# Substitutions in a minibinder against an HTH asnC-type domain-containing protein

The target was an HTH asnC-type domain-containing protein from Alphaproteobacteria.

Target sequence: MRSAVCRRLGLRNDGELDAIDRKLLALLQANARASFTALARGAGLSRTAIQERMARLERDGTILGYSARLADRPKAPATRAVLSLRIRTRPCATVLDRFRHWPEIVACYSLAGPVDAMLIVETQDAPALSRLVDRLSAVPGVGEIETAPILAESAGSS

Starting binder sequence: SKEKEKEIRKADKLIKRLIRKYKKEGDKKTYKFLKFQLKVFRIAVKYNKFEQLKNWLQFLFEQNKSKRIRRIVVLILRYVIKIILNQ

Structure prediction before any mutation:
């Protein structure tokens, strides 16, 4: 109702961002701990105007939340790998549903191409990774599994 | 360390020598396996991730039933353990 009525009446859509909103979001992506004073200076607005814009962006879901990026786990780093799967039966989604929620599977991607799915997995150690691969191989419809180690991670987010 | 770098060079030379050997023998499976391990090894050297490389080699030992592949993995693993001990 809101978006259709807003367009008919010429009202601003709640999800529409102006140039100042985009600048503010860019400043926050560069430094999520930026003070309202620093944000005001960077966007060319009063502190109060920044506070009001921030509240709106949070309220309307443009900003979903804030998080910390943490260092890798100490001492006994998890064994991480990428698994590339071919699925012999269709639909692929039916097969993926049998394992996508296993606790070792951090992410599951369905692909358009010669590989049907790609999994990011994390296990306690190498024997656990070996057992995970064996369990996946035993799932009906799962064909070839190619495993590649994750040695380093270069996160794209600041 | 100087000893760490020496062991890295020895491991790199070993893997390259094995690649040439199995290419000559026509063992395409072992040749392709080793080419991939050389790539993984050099990435681990670049990012100083030898514990992760050790874990990977242990996984390969668990997964492979080939006597040939297991022996190759153990040879490489010995160097990786020495590299770790000299960090």

Every structure and binding outcome described here was predicted from a model of the interface, not measured.

Variant 1. The binder substitutions p.Trp56Ile + p.Phe59Tyr + p.Gln63Thr were predicted to impair binding severely. In the starting binder's third helix, Trp56 lay against target strand residues Thr147, Ala148 and Pro149, while Phe59 met target Leu129, Ser130, Val133 and Thr147. Gln63 hydrogen-bonded to target Ser130 and Asp134. The variant could not be placed reliably on the target, and no single substitution could be blamed. The start remained the working design.

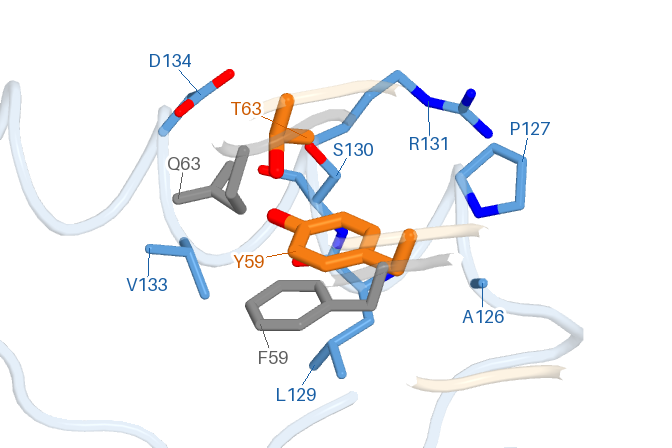
Binder p.Phe59Tyr + p.Gln63Thr overlaid on the earlier pose near target Leu129, Ser130, Val133 and Asp134, with old side chains gray, new ones orange and target residues blue. Dashes in these pictures mark polar contacts in a single prediction; the description keeps to bonds found in a majority of the models.

Variant 2. With p.Val40Tyr + p.Gln52Leu + p.Phe59Arg, affinity was expected to fall sharply, and the set was dropped. Binder Val40 had rested on target Pro149, and Gln52 had grazed target Leu151. No dependable binding geometry emerged. Arginine may have been a poor substitute for the ring at 59, bringing a charge close to the nonpolar target residues Leu129 and Val133.

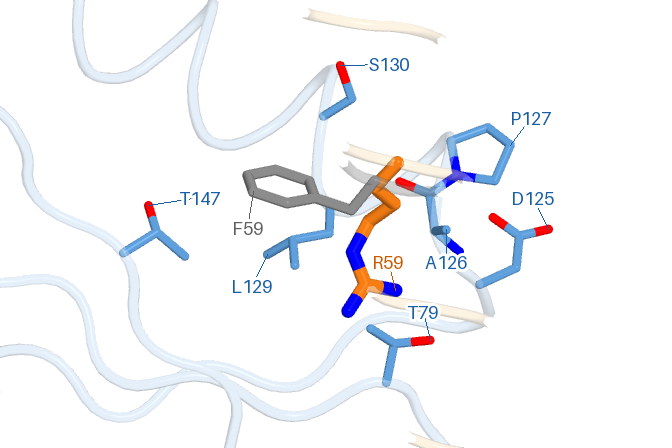
Binder p.Phe59Arg overlaid on the earlier pose near target Leu129, Ser130 and Thr147.

Variant 3. The combination p.Lys49Ile + p.Trp56Tyr + p.Gln63Leu underperformed badly in silico and was set aside. Lys49, in a binder loop, had only brushed target Leu151, whereas the other two positions were well engaged. Tyrosine offers a smaller ring than tryptophan, and leucine cannot make glutamine's side-chain hydrogen bonds. Either loss could have mattered, but the modeled complex was too uncertain to say.

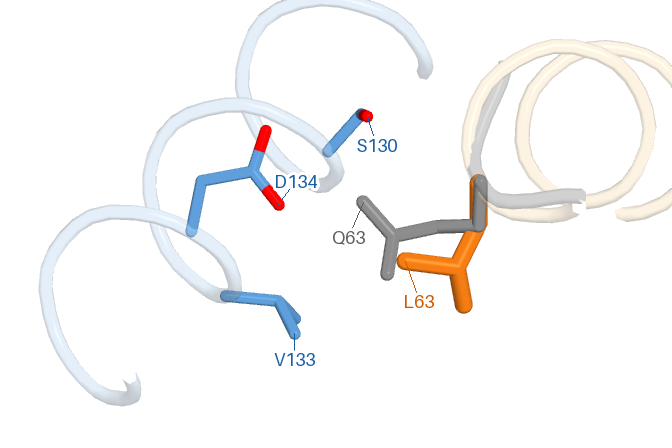
Binder p.Gln63Leu overlaid on the earlier pose beside target Ser130, Val133 and Asp134.

Variant 4. On its own, p.Gln63Ile was predicted to be strongly deleterious. Binder Gln63 had leaned on target Ser130 and Val133 while hydrogen-bonding to Asp134 and to both the backbone and side chain of Ser130. Isoleucine yielded no credible complex and was not kept. This suggested that a nonpolar side chain could not stand in for those polar interactions.

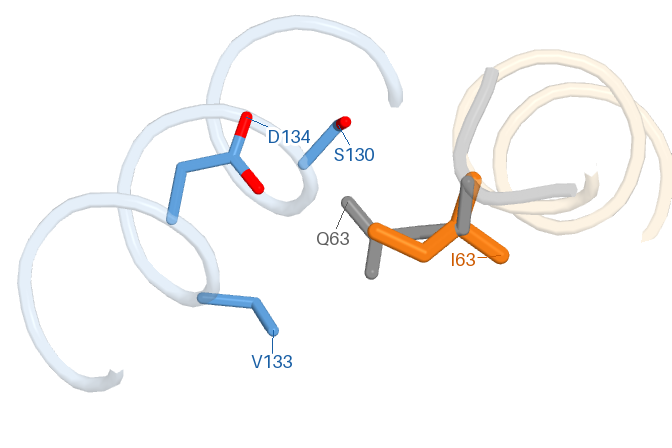
Binder p.Gln63Ile with target Ser130, Val133 and Asp134.

Variant 5. Introducing p.Lys49Val + p.Phe59Ile + p.Glu62Thr was predicted to diminish binding greatly, so the working design stood. Binder Glu62 had touched target Ser130, as had Phe59, but the new contacts could not be established. Isoleucine probably lacked the ring's reach between the target's helix and strand. It and threonine also branch at the beta carbon, which tends to disfavor helices.

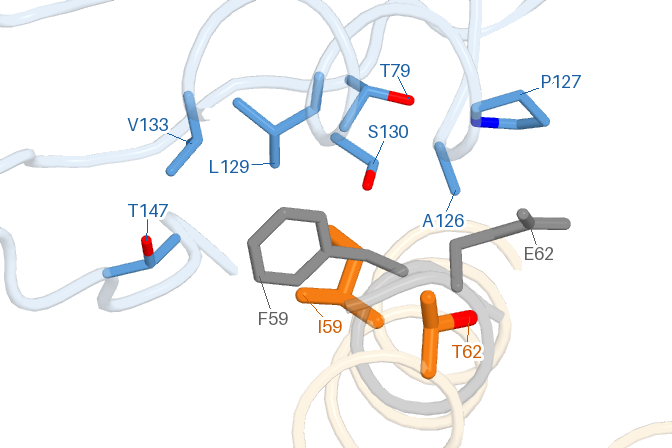
Binder p.Phe59Ile + p.Glu62Thr with target Pro127, Leu129, Ser130, Val133 and Thr147.

Variant 6. The set p.Lys49Ala + p.Gln52Glu + p.Gln63Arg was expected to enhance affinity and became the working design. Binder Ala49 and Glu52 settled against target Leu151, which their predecessors had hardly reached, and binder Val40 joined them. Arg63 preserved the hydrogen bonds to target Ser130 and the contact with Val133, and formed a salt bridge with Asp134. Binder Glu62 lost its contact with Ser130. Either the closer fit around Leu151 or the charge pair could have accounted for the gain.

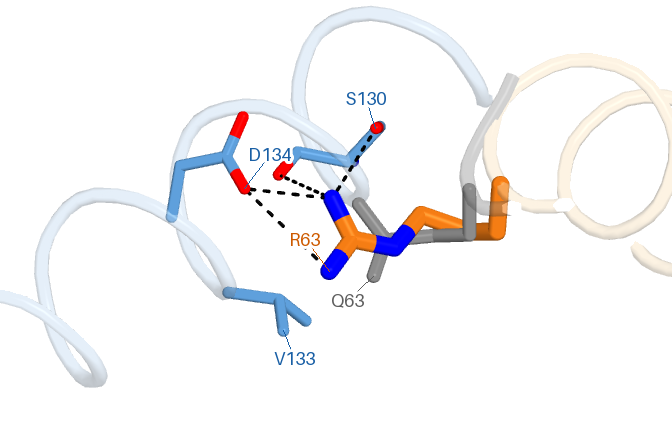
Binder p.Gln63Arg with target Ser130, Val133 and Asp134.

Variant 7. For p.Ile43Val + p.Ala49Leu + p.Arg63Glu, the prediction was a large reduction in affinity, and none was retained. Binder Ile43 and Ala49 had both bordered target Leu151; one was now shorter and the other bulkier. Glutamate at 63 put a negative charge where arginine had paired with target Asp134. Repulsion was plausible, although there was no trustworthy pose to confirm it.

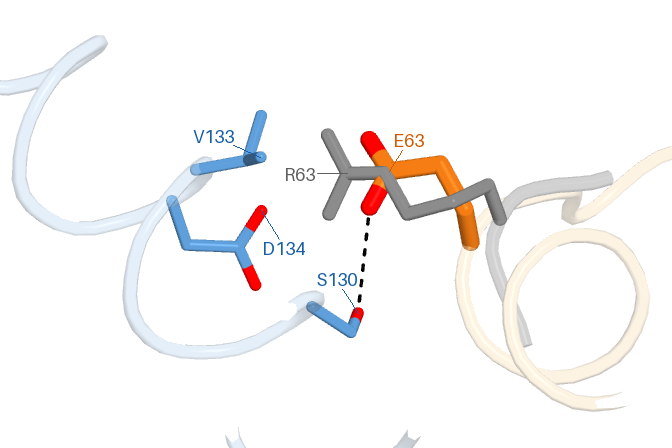
Binder p.Arg63Glu with target Ser130, Val133 and Asp134.

Variant 8. The reversion p.Arg63Gln was predicted to be essentially neutral. Glutamine hydrogen-bonded to target Ser130 and Asp134 again, and binder Glu62 regained its contact with Ser130. A hydrogen bond thus seemed to serve about as well as the salt bridge, implying that the gain in variant 6 came mainly from position 49, 52 or both. The working design kept Arg63.

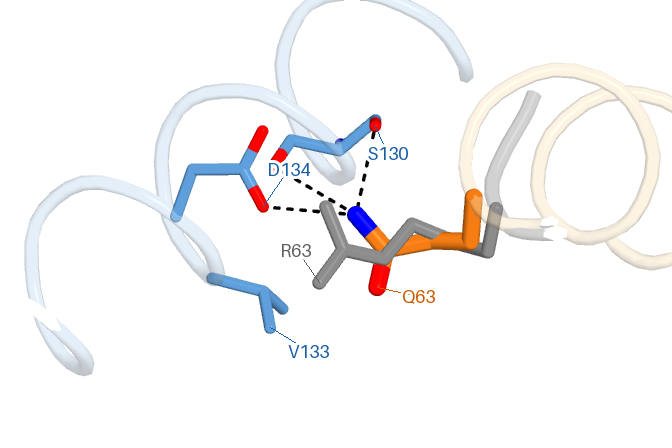
Binder p.Arg63Gln with target Ser130, Val133 and Asp134.

Variant 9. Together, p.Ala44Ile + p.Phe59Ile + p.Arg63Val were predicted to be highly deleterious and were discarded. They enlarged a small binder residue at the fringe of target Leu151, removed the ring beside target Leu129, and took away the polar partner of target Ser130 and Asp134. With the binder's placement unresolved, these possible costs could not be separated.

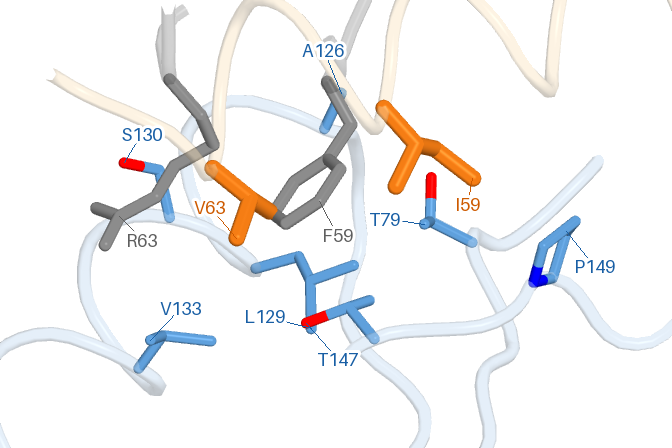
Binder p.Phe59Ile + p.Arg63Val with target Leu129, Ser130, Val133 and Thr147.

Variant 10. A binder carrying p.Val40Ala + p.Phe59Arg + p.Glu62Lys underperformed the working design by a wide margin in silico and went no further. Val40 had spanned target Pro149 and Leu151, and Glu62 had rested on target Pro127. Alanine offered less nonpolar surface than valine. As in variant 2, arginine at 59 accompanied the loss of a convincing pose, though again alongside other substitutions.

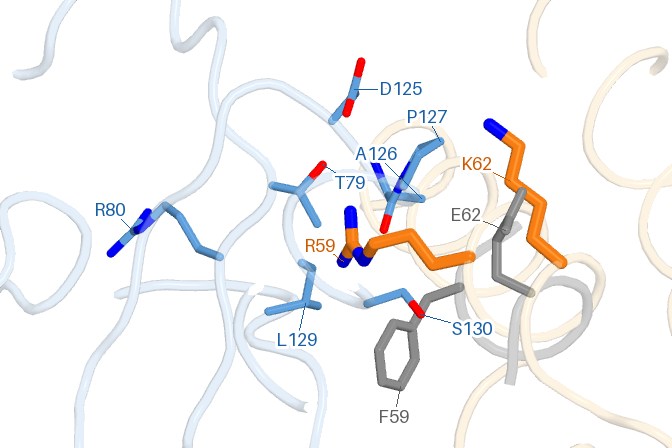
Binder p.Phe59Arg + p.Glu62Lys overlaid on the earlier pose near target Ala126, Pro127, Leu129 and Ser130.

Variant 11. The single substitution p.Ala44Val was expected to reduce affinity greatly. In the binder's second helix, Ala44 had scarcely reached target Leu151, whereas valine made real contact with it. The contacts therefore did not explain the loss. The branched side chain may have crowded its neighbors or strained the helix, and alanine stayed.

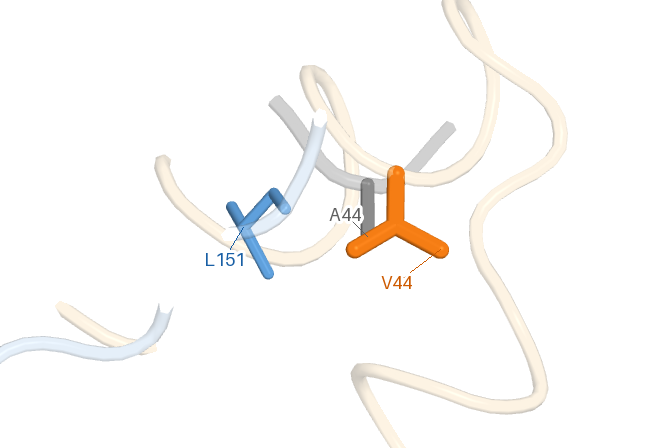
Binder p.Ala44Val with target Leu151.

Variant 12. Combining p.Ala49Glu + p.Glu62Leu + p.Val74Ile was predicted to impair binding, leaving the working design unchanged. Binder Glu49 still touched target Leu151, but brought a charge to that nonpolar side chain. Leu62 reached target Ala126 and Ser130 as well as Pro127. Position 74, in the binder's fourth helix, had no lasting contact with the target in either form. Contacts alone did not identify the cause.

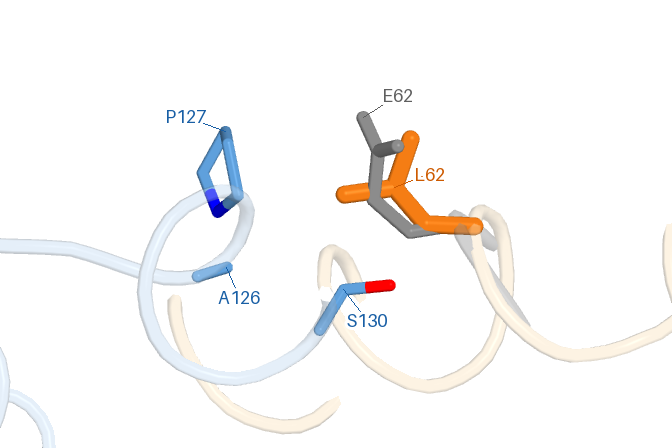
Binder p.Glu62Leu with target Ala126, Pro127 and Ser130.

Variant 13. Taken alone, p.Glu62Leu was predicted to boost binding, and it entered the working design. Where glutamate had met only target Pro127, leucine covered Ala126, Pro127 and Ser130. A nonpolar side chain probably suited the alanine methyl group and proline ring better than a carboxylate did. By comparison, the loss in variant 12 lay with p.Ala49Glu, p.Val74Ile or both, which had masked a useful substitution.

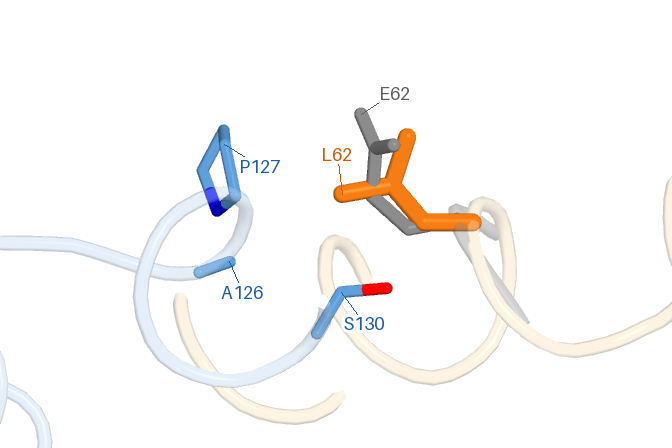
Binder p.Glu62Leu beside target Ala126, Pro127 and Ser130.

Variant 14. With p.Gln37Asn + p.Ile43Met + p.Glu52Gln, the binder outperformed the working design in silico, and all three were carried forward. Binder positions 43 and 52 lay against target Leu151 before and after, while position 37 never engaged the target consistently. Flexible methionine may have fitted the leucine better, or a neutral amide may have been a better neighbor than a charge. The unchanged contact partners left the question open.

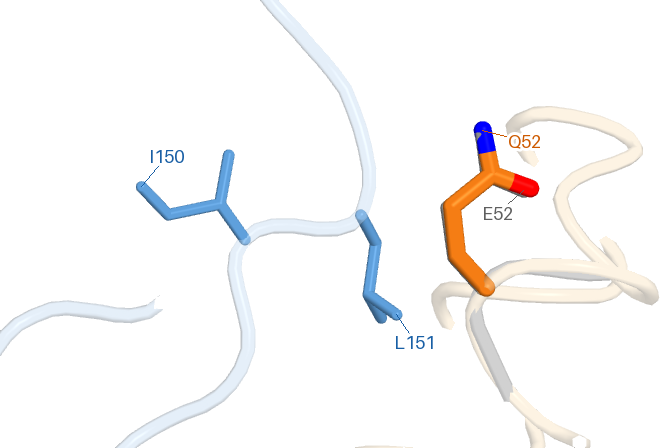
Binder p.Glu52Gln with target Ile150 and Leu151.

Variant 15. The substitutions p.Ala44Gly + p.Asn55Glu + p.Arg63Tyr were predicted to diminish binding drastically and were not adopted. Binder Gly44, like alanine, only skimmed target Leu151. Glu55 replaced glancing contacts with hydrogen bonds to target Thr79 and the Ala126 backbone. Tyr63, however, kept only the contact with target Val133. Binder Val40 also parted from Leu151, and binder Leu62 from target Ser130. The new hydrogen bonds apparently could not offset these losses.

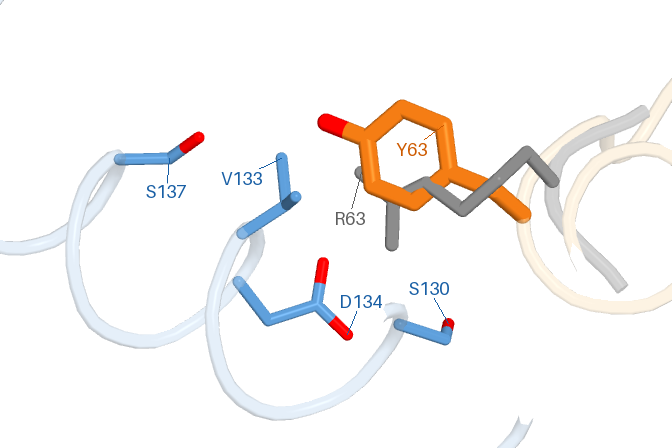
Binder p.Arg63Tyr with target Ser130, Val133, Asp134 and Ser137.

Variant 16. By itself, p.Arg63Tyr was expected to reduce affinity steeply, so arginine remained. Tyrosine again touched target Val133 without the hydrogen bonds to Ser130 or the salt bridge to Asp134. Binder Leu62 lost Ser130, although binder Phe36 gained contact with target Ala148. This substitution was enough for a loss like that of variant 15, probably because the rigid ring could not position its hydroxyl to replace arginine's interactions.

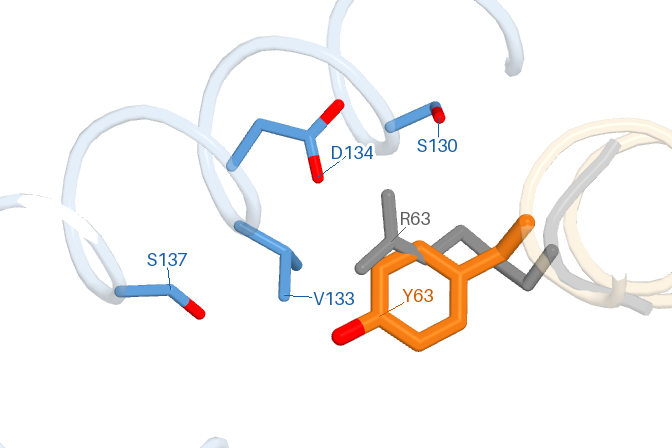
Binder p.Arg63Tyr beside target Ser130, Val133, Asp134 and Ser137.

Variant 17. The combination p.Gln52Tyr + p.Phe59Pro + p.Arg63Phe was predicted to be severely deleterious and was rejected. No reliable complex could be modeled. Proline removed the binder's ring from target Leu129 and Val133 and probably disrupted the third helix. Phenylalanine at 63 had no polar group for target Ser130 or Asp134, and tyrosine at 52 added bulk where glutamine had met target Leu151.

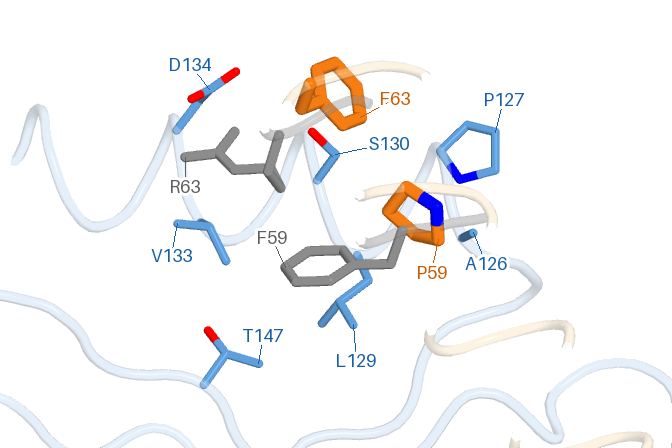
Binder p.Phe59Pro + p.Arg63Phe overlaid on the earlier pose near target Leu129, Ser130, Val133, Asp134 and Thr147.

The best design overall was variant 14, which far outperformed the start in silico and had a confidently modeled interface. It differed from the start by p.Gln37Asn + p.Ile43Met + p.Lys49Ala + p.Glu62Leu + p.Gln63Arg, position 52 having returned to glutamine.

Final binder sequence: SKEKEKEIRKADKLIKRLIRKYKKEGDKKTYKFLKFNLKVFRMAVKYNAFEQLKNWLQFLFLRNKSKRIRRIVVLILRYVIKIILNQ

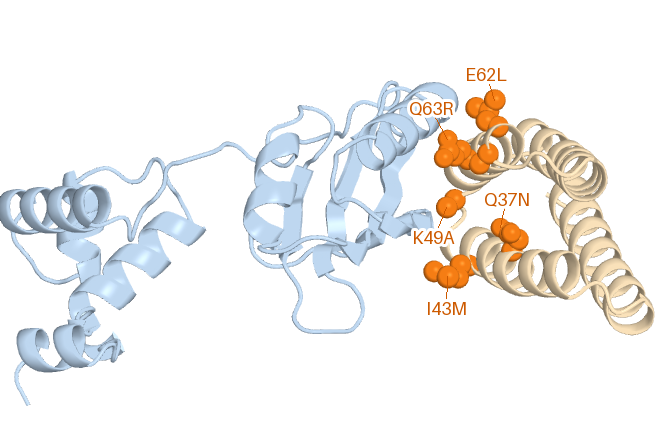
The whole final complex, with the target pale blue, the binder pale orange and the side chains that differ from the start as orange spheres.

Against this target, the predictions favored a largely nonpolar binder face with a polar anchor at position 63. Trp56 covered the target strand from Thr147 to Pro149, and Phe59 bridged that strand and the helix bearing Leu129 and Val133. Every variant that replaced either ring fared much worse, although neither was changed alone. Nearby, leucine at 62 was preferred to glutamate against target Ala126, Pro127 and Ser130.

Around target Leu151, the favored binder residues were uncharged: Val40, Met43, Ala49 and Gln52, with a small Ala44 at the edge and Tyr47 on neighboring target Ala152. Valine at 44 was strongly disfavored despite its added contact, and glutamate at 49 was suspect but never isolated.

At binder position 63, the predictions favored arginine or glutamine, both flexible hydrogen-bond donors able to reach target Ser130 and Asp134 while lying against Val133. Isoleucine and tyrosine were the clearest residues to avoid there, while threonine, leucine, valine, phenylalanine and glutamate appeared only in combinations predicted to bind much more weakly.